# Fitting a nanobody to a polar face of a sugar transporter subunit

A protein surface rich in charged and amide side chains is already well served by water. A binder must replace the hydrogen bonds it displaces while finding enough nonpolar surface to bury. Such a site, formed by helices and loops, lies on the PTS N-acetylglucosamine transporter subunit IIBC from Holdemania.

The target sequence, possibly a single domain, is: MRKFLIATHGTLASGIQNALRIITGEIDRVMVIDAFAGPENPVNQIQIYFDQLNDQDEVIILTDLPGGSVNQMLIRYVKRPQTHLVSGVNLSLVLALILDPGEMDTCSLIRQAIPEARQQMLYINEKVEQMSAELNAFF

The starting binder, a 116-residue nanobody, is: EVQLVESGGGLVQAGGSLRLSCAASGSTVKDSSVGWYRQAPGKQRVVVASITIDNYIDYSNSVKGRFTISRDNAKNTVYLQMNSLKPEDTAVYYCWLKGSFRPAYWGQGTQVTVSS

A model of the two together, with the target as the first chain:
């Protein structure tokens, strides 16, 4: 099963999960770690998550900052089969990944999703005249 | 609705060439990620080649140097030039197109058969 772990400094991960629930209605494949948001040790939370996975589970790990402490805690898990680590998470990236019904292999999906997500970062003031139909068609 | 129509498949001798075409309607190739997968008999569908929405091109290791993916935005068409074909390239080839926040659309496939 393709599963998603969102791990961030603070409650960014939970915030993204909440937005996904509102937009898609289904988040049962999504787990979150709000690192440093409470007394829980993020290293232990990560270990528990991976210990409970089935051997056949495929995981996309989504972190906030490349090279940050959360990202560093998760790098070791890329050696696990079918485990992928992506930094720079935002709502658009998770949407681009989670809406695939399992028809693409995960590496190809990630390669398509990253540029898709980056293209959603727009200075809308400059786009208003050009984008009246196209920007609205995103929905 | 988005429709993808593949063409150019057929029977070819090993060492030969084929050019597959995928004509798109209902969406634009320019504004999409596009690519090709193939499915050999009794196997899962696997990646062949892709062009990302920001024009990065990728190939599976088994076809690098032999196959070339391209697109013609004016004709709204994706191509796969297949050279130096081998019997293991025998498969149904599927074109796909993916827009933002949508699953990929898939064509019906075109059979490629490479004989010894």
């Amino acid at each position: 099963m393709r599963k998603f772990l969102i791990a961030t400094h603070g409650t960014l991960a939970s915030g993204i999960q909440n937005a996904l629930r509102i937009i898609t209605g289904e988040i049962d494949r999504v787990m979150v770690i709000d690192a440093f948001a409470g007394p829980e040790n993020p290293v232990n939370q990560i270990q528990i998550y991976f210990d409970q996975l089935n051997d056949q589970d495929e995981v996309i790990i989504l972190t906030d900052l490349p090279g940050g402490s959360v990202n560093q805690m998760l790098i070791r898990y890329v050696k696990r089969p079918q485990t992928h680590l992506v930094s720079g998470v935002n709502l658009s990236l998770v949407l681009a990944l989670i809406l695939d019904p399992g028809e693409m292999d995960t590496c190809s999906l990630i390669r398509q999703a990253i540029p898709e997500a980056r293209q959603q970062m727009l200075y809308i003031n400059e786009k208003v005249e050009q984008m009246s139909a196209e920007l609205n068609a995103f929905f | 609705e988005v429709q993808l129509v593949e063409s150019g498949g057929g029977l070819v001798q090993a060492g030969g060439s084929l050019r597959l075409s995928c004509a798109a309607s209902g969406s634009t190739v320019k504004d999409s990620s596009v690519g090709w997968y193939r499915q050999a008999p009794g196997k899962q569908r696997v990646v062949v080649a892709s062009i990302t929405i920001d024009n990065y091109i990728d190939y599976s290791n088994s076809v690098k140097g032999r196959f070339t993916i391209s697109r013609d935005n004016a004709k709204n068409t994706v191509y796969l030039q297949m050279n130096s074909l081998k019997p293991e390239d025998t498969a149904v080839y599927y074109c796909w197109l993916k827009g933002s926040f949508r699953p990929a659309y898939w064509g019906q496939g075109t059979q490629v058969t490479v004989s010894s």

Numbering is sequential along each chain and follows no antibody scheme. All structures and changes in binding are computational predictions, unconfirmed by measurement. Each mutant is built on the best design so far and compared with it.

## p.Ile51Lys/p.Asp54Val/p.Ser100Gly

In the binder's CDR2, Ile51 grazes target Gln112, while Asp54 rests on target Pro115 and forms a salt bridge with Arg118. CDR3 Ser100 lies against target Glu116.

The mutant is predicted to be strongly affinity-lowering. It has no reliable pose, so explanations are tentative: it removes a charge pair, may bury a lysine and probably loosens CDR3.

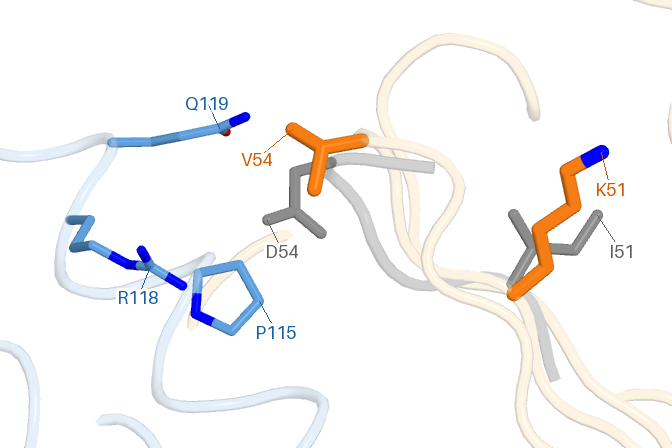
Changes p.Asp54Val and p.Ile51Lys, overlaid on the earlier pose near target Pro115, Arg118 and Gln119, with old side chains gray, new ones orange and target residues blue. Here and below, any dashes link polar atoms that lie close in one sampled model; the text counts only contacts that most of the models share.

## p.Thr52Trp/p.Ile53Gln

CDR2 residues Thr52 and Ile53 both contact target Pro115, and Ile53 also reaches Gln119.

Here the two changes sharply lower predicted binding, and no dependable pose emerges. Tryptophan may be too bulky, or glutamine too polar to cover a proline ring.

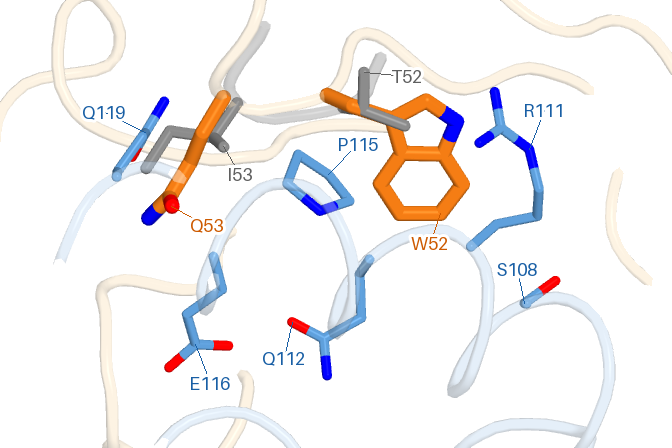
Changes p.Thr52Trp and p.Ile53Gln near target Arg111, Gln112, Pro115 and Gln119.

## p.Ile53Tyr/p.Tyr56His/p.Ala104Val

Ile53 covers target Pro115 and Gln119, whereas CDR2 Tyr56 has no steady partner. CDR3 Ala104 only brushes target Glu103 and Met104.

Our model suggests that these changes greatly hinder recognition, leaving the placement uncertain. A rigid ring may fit poorly at binder position 53, although that change is not isolated.

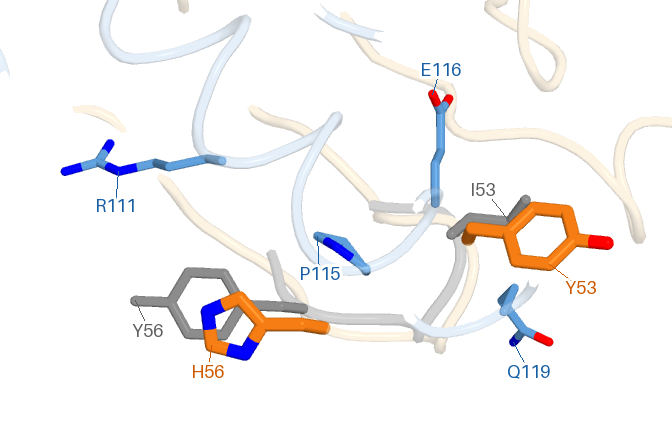
Changes p.Ile53Tyr and p.Tyr56His near target Arg111, Pro115 and Gln119.

## p.Ser33Asp/p.Ser50Gly/p.Asp54Phe

CDR1 Ser33 and CDR2 Ser50 both hydrogen-bond to target Gln112, and Asp54 pairs with target Arg118.

Carrying these changes, the binder is expected to bind far worse and has no convincing pose. Disturbing several polar contacts together may be too costly.

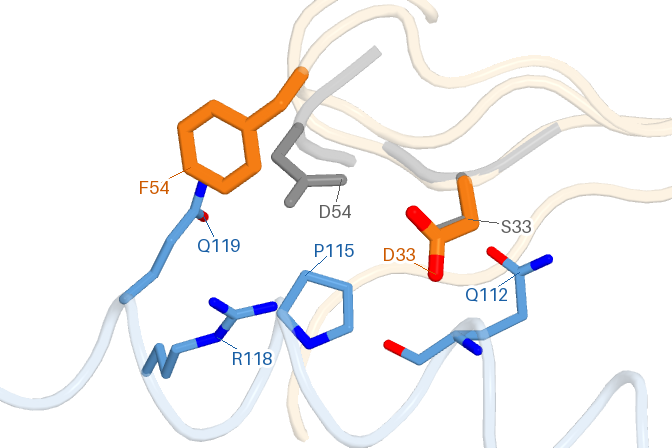
Changes p.Asp54Phe and p.Ser33Asp, overlaid on the earlier pose near target Gln112, Pro115 and Arg118.

## p.Ile53Gln/p.Lys98Asn

Ile53 sits on target Pro115 and Gln119, and CDR3 Lys98 forms a salt bridge with target Glu116.

With the starting design as the baseline, predicted affinity falls steeply, and the complex cannot be placed reliably. Asparagine lacks lysine's reach and charge, and glutamine again replaces a hydrophobic contact. Either could matter.

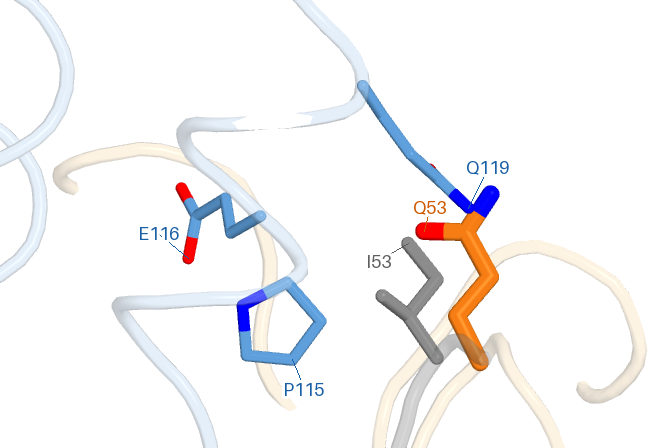
Change p.Ile53Gln, overlaid on the earlier pose near target Pro115, Glu116 and Gln119.

## p.Asp31His/p.Thr52Phe/p.Ser100Leu

CDR1 Asp31 makes no lasting contact. Thr52 touches target Pro115, and Ser100 touches target Glu116.

The mutant is predicted to be severely affinity-lowering. Without a trustworthy pose, contacts cannot show which change is responsible.

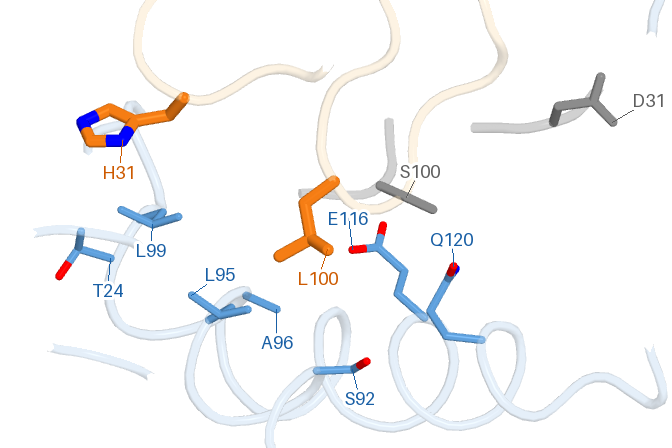
Changes p.Ser100Leu and p.Asp31His, with target Leu95, Glu116 and Gln120 among the residues drawn.

## p.Ser50Asn/p.Asp54Glu/p.Pro103Val

Ser50 bonds to target Gln112, and Asp54 to target Arg118. The binder's CDR3 Pro103 rests against target Pro101.

Here computed binding drops heavily, and the pose is unresolved. Glutamate preserves the charge, so its extra length, the larger residue at position 50 or the lost proline constraint may be involved.

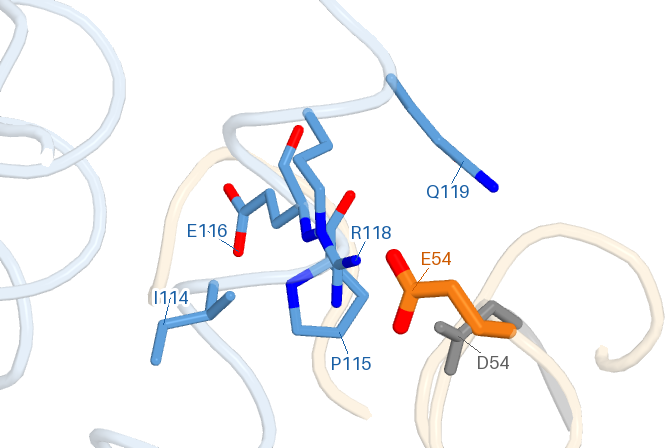
Change p.Asp54Glu, overlaid on the earlier pose near target Pro115 and Arg118.

## p.Thr52Phe/p.Ser100Leu/p.Pro103Ser

The binder's Thr52, Ser100 and Pro103 contact target Pro115, Glu116 and Pro101, respectively.

Our model suggests that this combination hinders recognition, though less severely than the preceding ones. The pose is again uncertain. Phe52 and Leu100 have now appeared together twice, so their effects remain entangled.

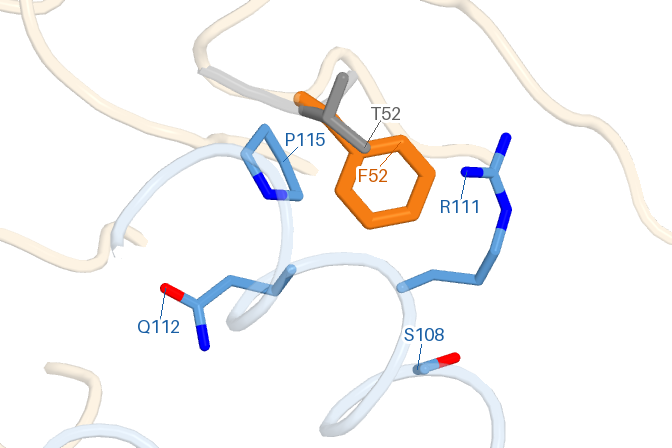
Change p.Thr52Phe near target Ser108, Arg111, Gln112 and Pro115.

## p.Ile51Ala/p.Tyr56His/p.Ser100Thr

Ile51 skims target Gln112, Tyr56 has no stable contact, and Ser100 meets target Glu116.

Carrying these changes, the binder is predicted to bind about like the starting design, which stays the best so far. Each new residue behaves like its predecessor. Elsewhere, binder Phe101 gains contact with target Ala96, while Ser50 loses its bond to target Gln112. These modest shifts may cancel.

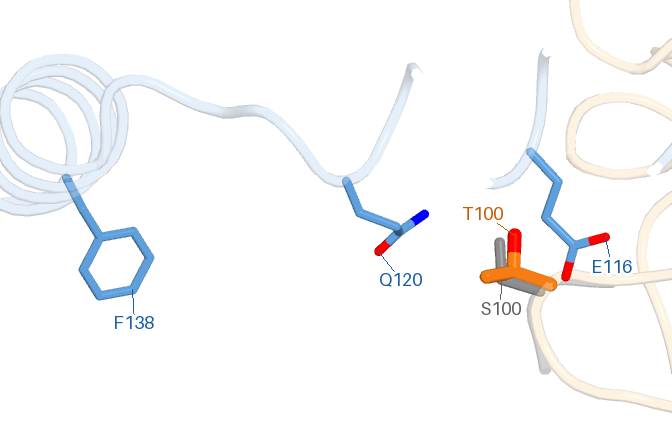
Change p.Ser100Thr near target Glu116, Gln120 and Phe138.

## p.Thr52Phe

Only CDR2 Thr52, which lies against target Pro115, is changed.

With the starting design as the baseline, p.Thr52Phe raises predicted affinity and is carried forward. The ring lies across target Ser108, Arg111 and Gln112. Binder Val47, Tyr56 and Lys98 gain contacts with target Asp105, Arg111 and Gln112, respectively.

The hydrogen bond from Ser33 to target Gln112 disappears, as do that from Ser50 and the salt bridge from Asp54 to target Arg118. Broader packing apparently outweighs them: arginine and glutamine offer methylene groups and flat ends that an aromatic ring can cover. The earlier losses with Phe52 therefore probably involve its companion changes.

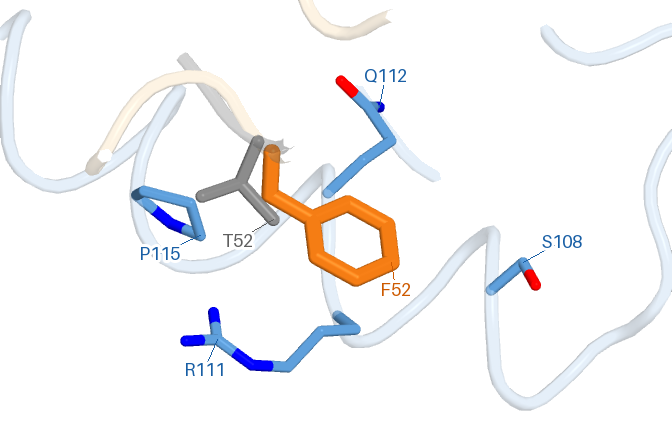
Change p.Thr52Phe beside target Ser108, Arg111, Gln112 and Pro115.

## p.Ser100Leu/p.Ala104Val

In CDR3, Ser100 contacts target Glu116, and Ala104 only just reaches target Glu103.

The mutant is predicted to be affinity-lowering and is set aside. Leu100 reaches target Gln120, and Val104 meets target Met104. However, target Glu116 loses both its salt bridge with Lys98 and its hydrogen bond with the Phe101 backbone, and binder Pro103 leaves target Pro101. The added bulk seems to displace CDR3 from its polar anchors.

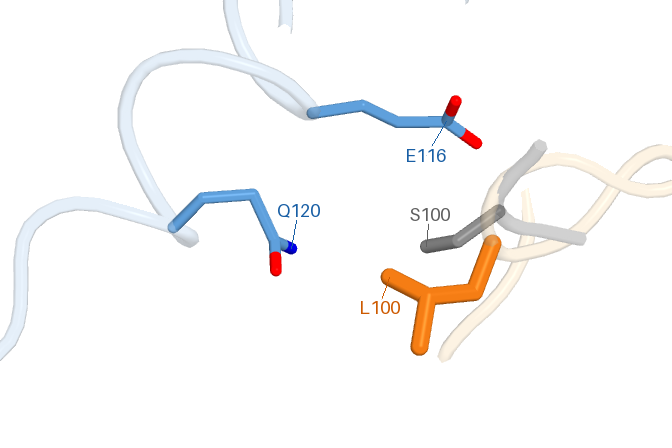
Change p.Ser100Leu near target Glu116 and Gln120.

## p.Phe52Leu/p.Ser100Lys/p.Phe101Tyr

Phe52 spans target Ser108, Arg111 and Gln112, and Ser100 touches target Glu116. CDR3 Phe101 contacts target Ser92, Leu95, Ala96, Glu116 and Gln120.

Here the changes lower predicted binding and are not kept. Leu52 misses target Ser108, and Lys100 touches target Glu116 without forming a salt bridge. Tyr101 and the Ile53 backbone gain hydrogen bonds to target Ser92 and Gln119, respectively. These apparently fail to offset losses elsewhere: framework Tyr37 and Val47 loosen their hold on target Asp105, and Tyr56 leaves target Arg111.

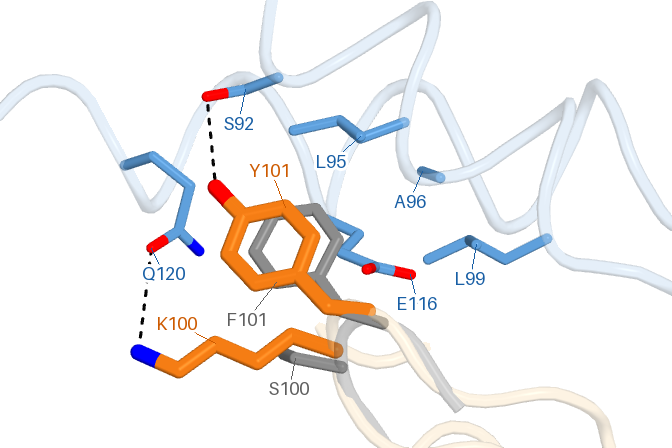
Changes p.Phe101Tyr and p.Ser100Lys near target Ser92, Leu95, Glu116 and Gln120.

## p.Ile53Leu/p.Ala104Leu

Ile53 lies on target Pro115 and Gln119, while Ala104 makes marginal contact with target Glu103.

Our model suggests that the pair enhances recognition, and both changes are kept. Leu53 covers target Pro115 and Glu116, and Leu104 presses against target Glu103. Meanwhile, framework Trp106 loses target Glu103, and binder Pro103 loses target Pro101. Leucine preserves the aliphatic character at position 53 and extends it at 104, perhaps improving the fit, but neither can be credited alone.

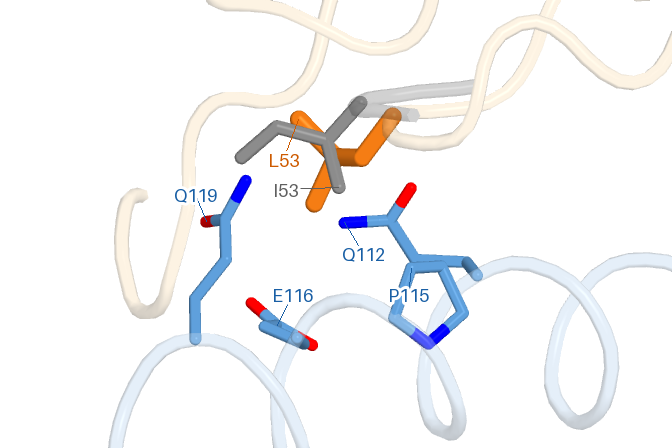
Change p.Ile53Leu near target Pro115, Glu116 and Gln119.

## p.Ser50Asn/p.Tyr56Gly/p.Phe101Thr

Ser50 now grazes target Ser108, and Tyr56 leans on target Arg111. Phe101 contacts the patch around target Leu95 and bonds through its backbone to target Glu116.

Carrying all three changes, the binder is expected to bind better and becomes the best design so far. Asn50 hydrogen-bonds to target Ser108. Gly56 gives up most contact with target Arg111, and Thr101 sheds the ring's packing but keeps the backbone bond. Leu104 shifts onto target Met104, and Trp106 regains its packing and hydrogen bond with target Glu103. Removing two rings may let these contacts settle.

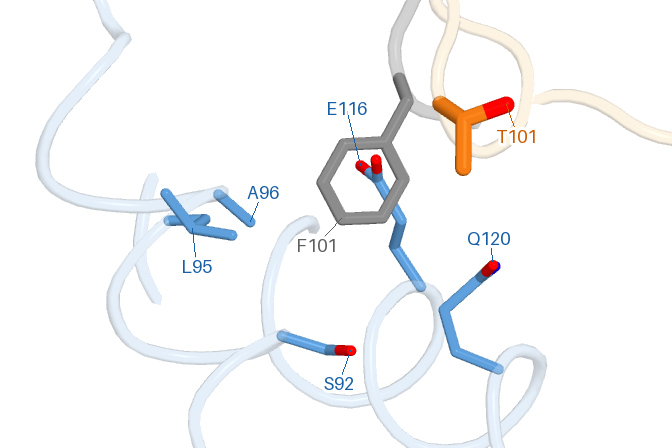
Change p.Phe101Thr near target Ser92, Leu95, Ala96, Glu116 and Gln120.

## p.Ser33Lys/p.Gly56Ser/p.Gly99Ala

Ser33, Gly56 and CDR3 Gly99 lightly touch target Gln112, Arg111 and Glu116, respectively.

Against the best design so far, these changes greatly lower predicted affinity, and no credible pose remains. Each enlarges a small residue near the target, so crowding or backbone strain is plausible.

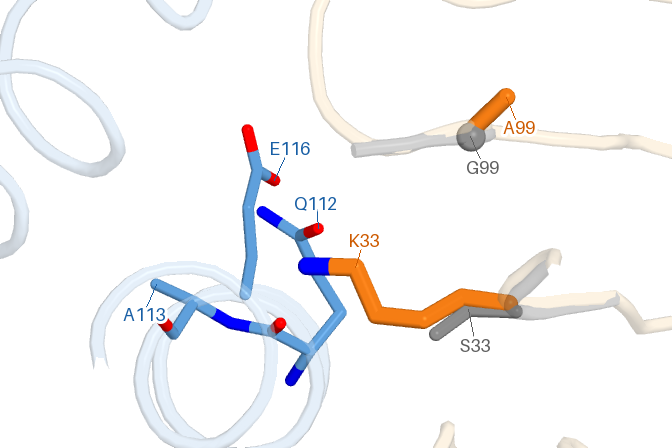
Changes p.Ser33Lys and p.Gly99Ala, overlaid on the earlier pose near target Gln112, Ala113 and Glu116.

## p.Lys30Arg/p.Phe52Tyr/p.Ser100Val

CDR1 Lys30 has no steady partner. Phe52 covers target Ser108, Arg111 and Gln112, and Ser100 now hydrogen-bonds to target Gln119.

The mutant is predicted to be affinity-enhancing, and all three changes are carried forward. Arg30 likewise makes no steady contact, while Tyr52 retains target Arg111 and Gln112. Val100 trades the hydrogen bond for packing against target Glu116, Gln119 and Gln120. A compact branched side chain may suit their aliphatic stems, though its contribution is not isolated.

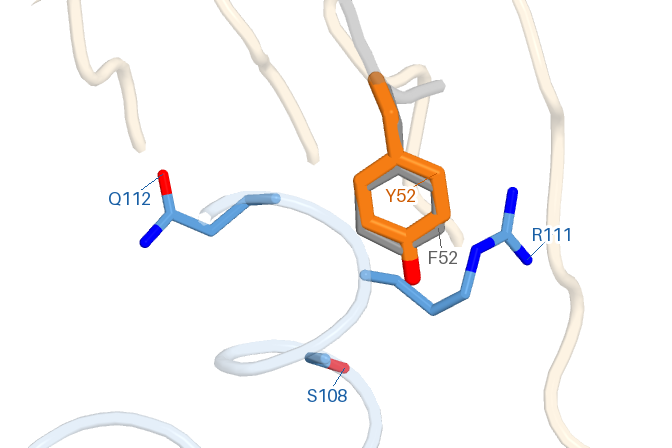
Change p.Phe52Tyr near target Ser108, Arg111 and Gln112.

## p.Tyr52Phe/p.Val100Leu

Tyr52 lies over target Arg111 and Gln112, and Val100 nestles among target Glu116, Gln119 and Gln120.

Here the pair lowers predicted binding and is discarded. Phe52 recovers target Ser108, and Leu100 keeps valine's partners, but Leu53 loses contact with target Gln119. The contacts explain little. Every Leu100 mutant fares worse, hinting at a poor fit, although leucine is never tested alone.

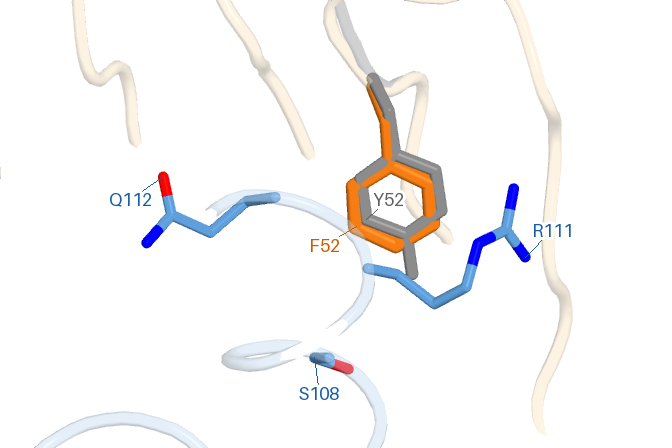
Change p.Tyr52Phe near target Ser108, Arg111 and Gln112.

## The resulting design

The best design overall carries p.Lys30Arg/p.Ser50Asn/p.Thr52Tyr/p.Ile53Leu/p.Tyr56Gly/p.Ser100Val/p.Phe101Thr/p.Ala104Leu. It has a confidently modelled interface and is predicted to bind far better than the starting nanobody.

Its sequence is: EVQLVESGGGLVQAGGSLRLSCAASGSTVRDSSVGWYRQAPGKQRVVVANIYLDNGIDYSNSVKGRFTISRDNAKNTVYLQMNSLKPEDTAVYYCWLKGVTRPLYWGQGTQVTVSS

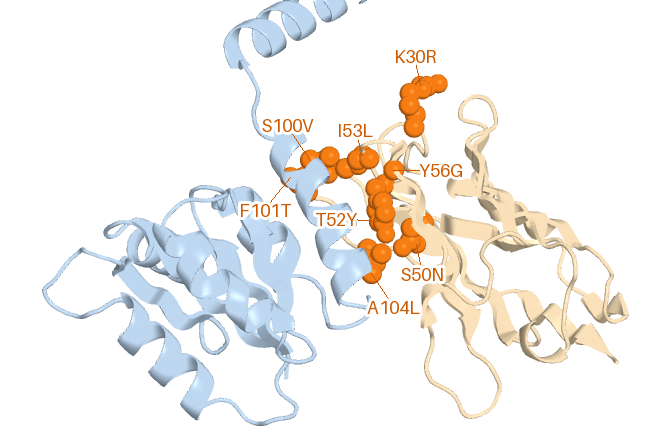
The final complex, with the target pale blue, the binder pale orange and side chains that differ from the start as orange spheres.

## What this target asks of a binder

The predictions favor nonpolar cover for the target's polar helical face. Binder position 52 suits phenylalanine or tyrosine over target Arg111 and Gln112, position 53 suits leucine over target Pro115, and position 100 suits valine among target Glu116, Gln119 and Gln120. On the neighboring loop, binder Leu104 and Trp96 cover target Met104, and Val47 meets target Asp105.

Polar anchors complete the modelled interface. Binder Lys98 and the backbone at position 101 hold target Glu116, while Asp58 pairs with target Arg111. Binder Asn50, Tyr37 and Trp106 hydrogen-bond to target Ser108, Asp105 and Glu103, respectively.

The predictions disfavor combinations that loosen the grip on target Glu116 or Asp105. They also advise caution with glutamine or tyrosine at binder position 53, tryptophan at 52, leucine at 100, replacement of Asp54, and larger or charged residues at 33 and 99. Each of these warnings is provisional, because it rests on changes made in combination.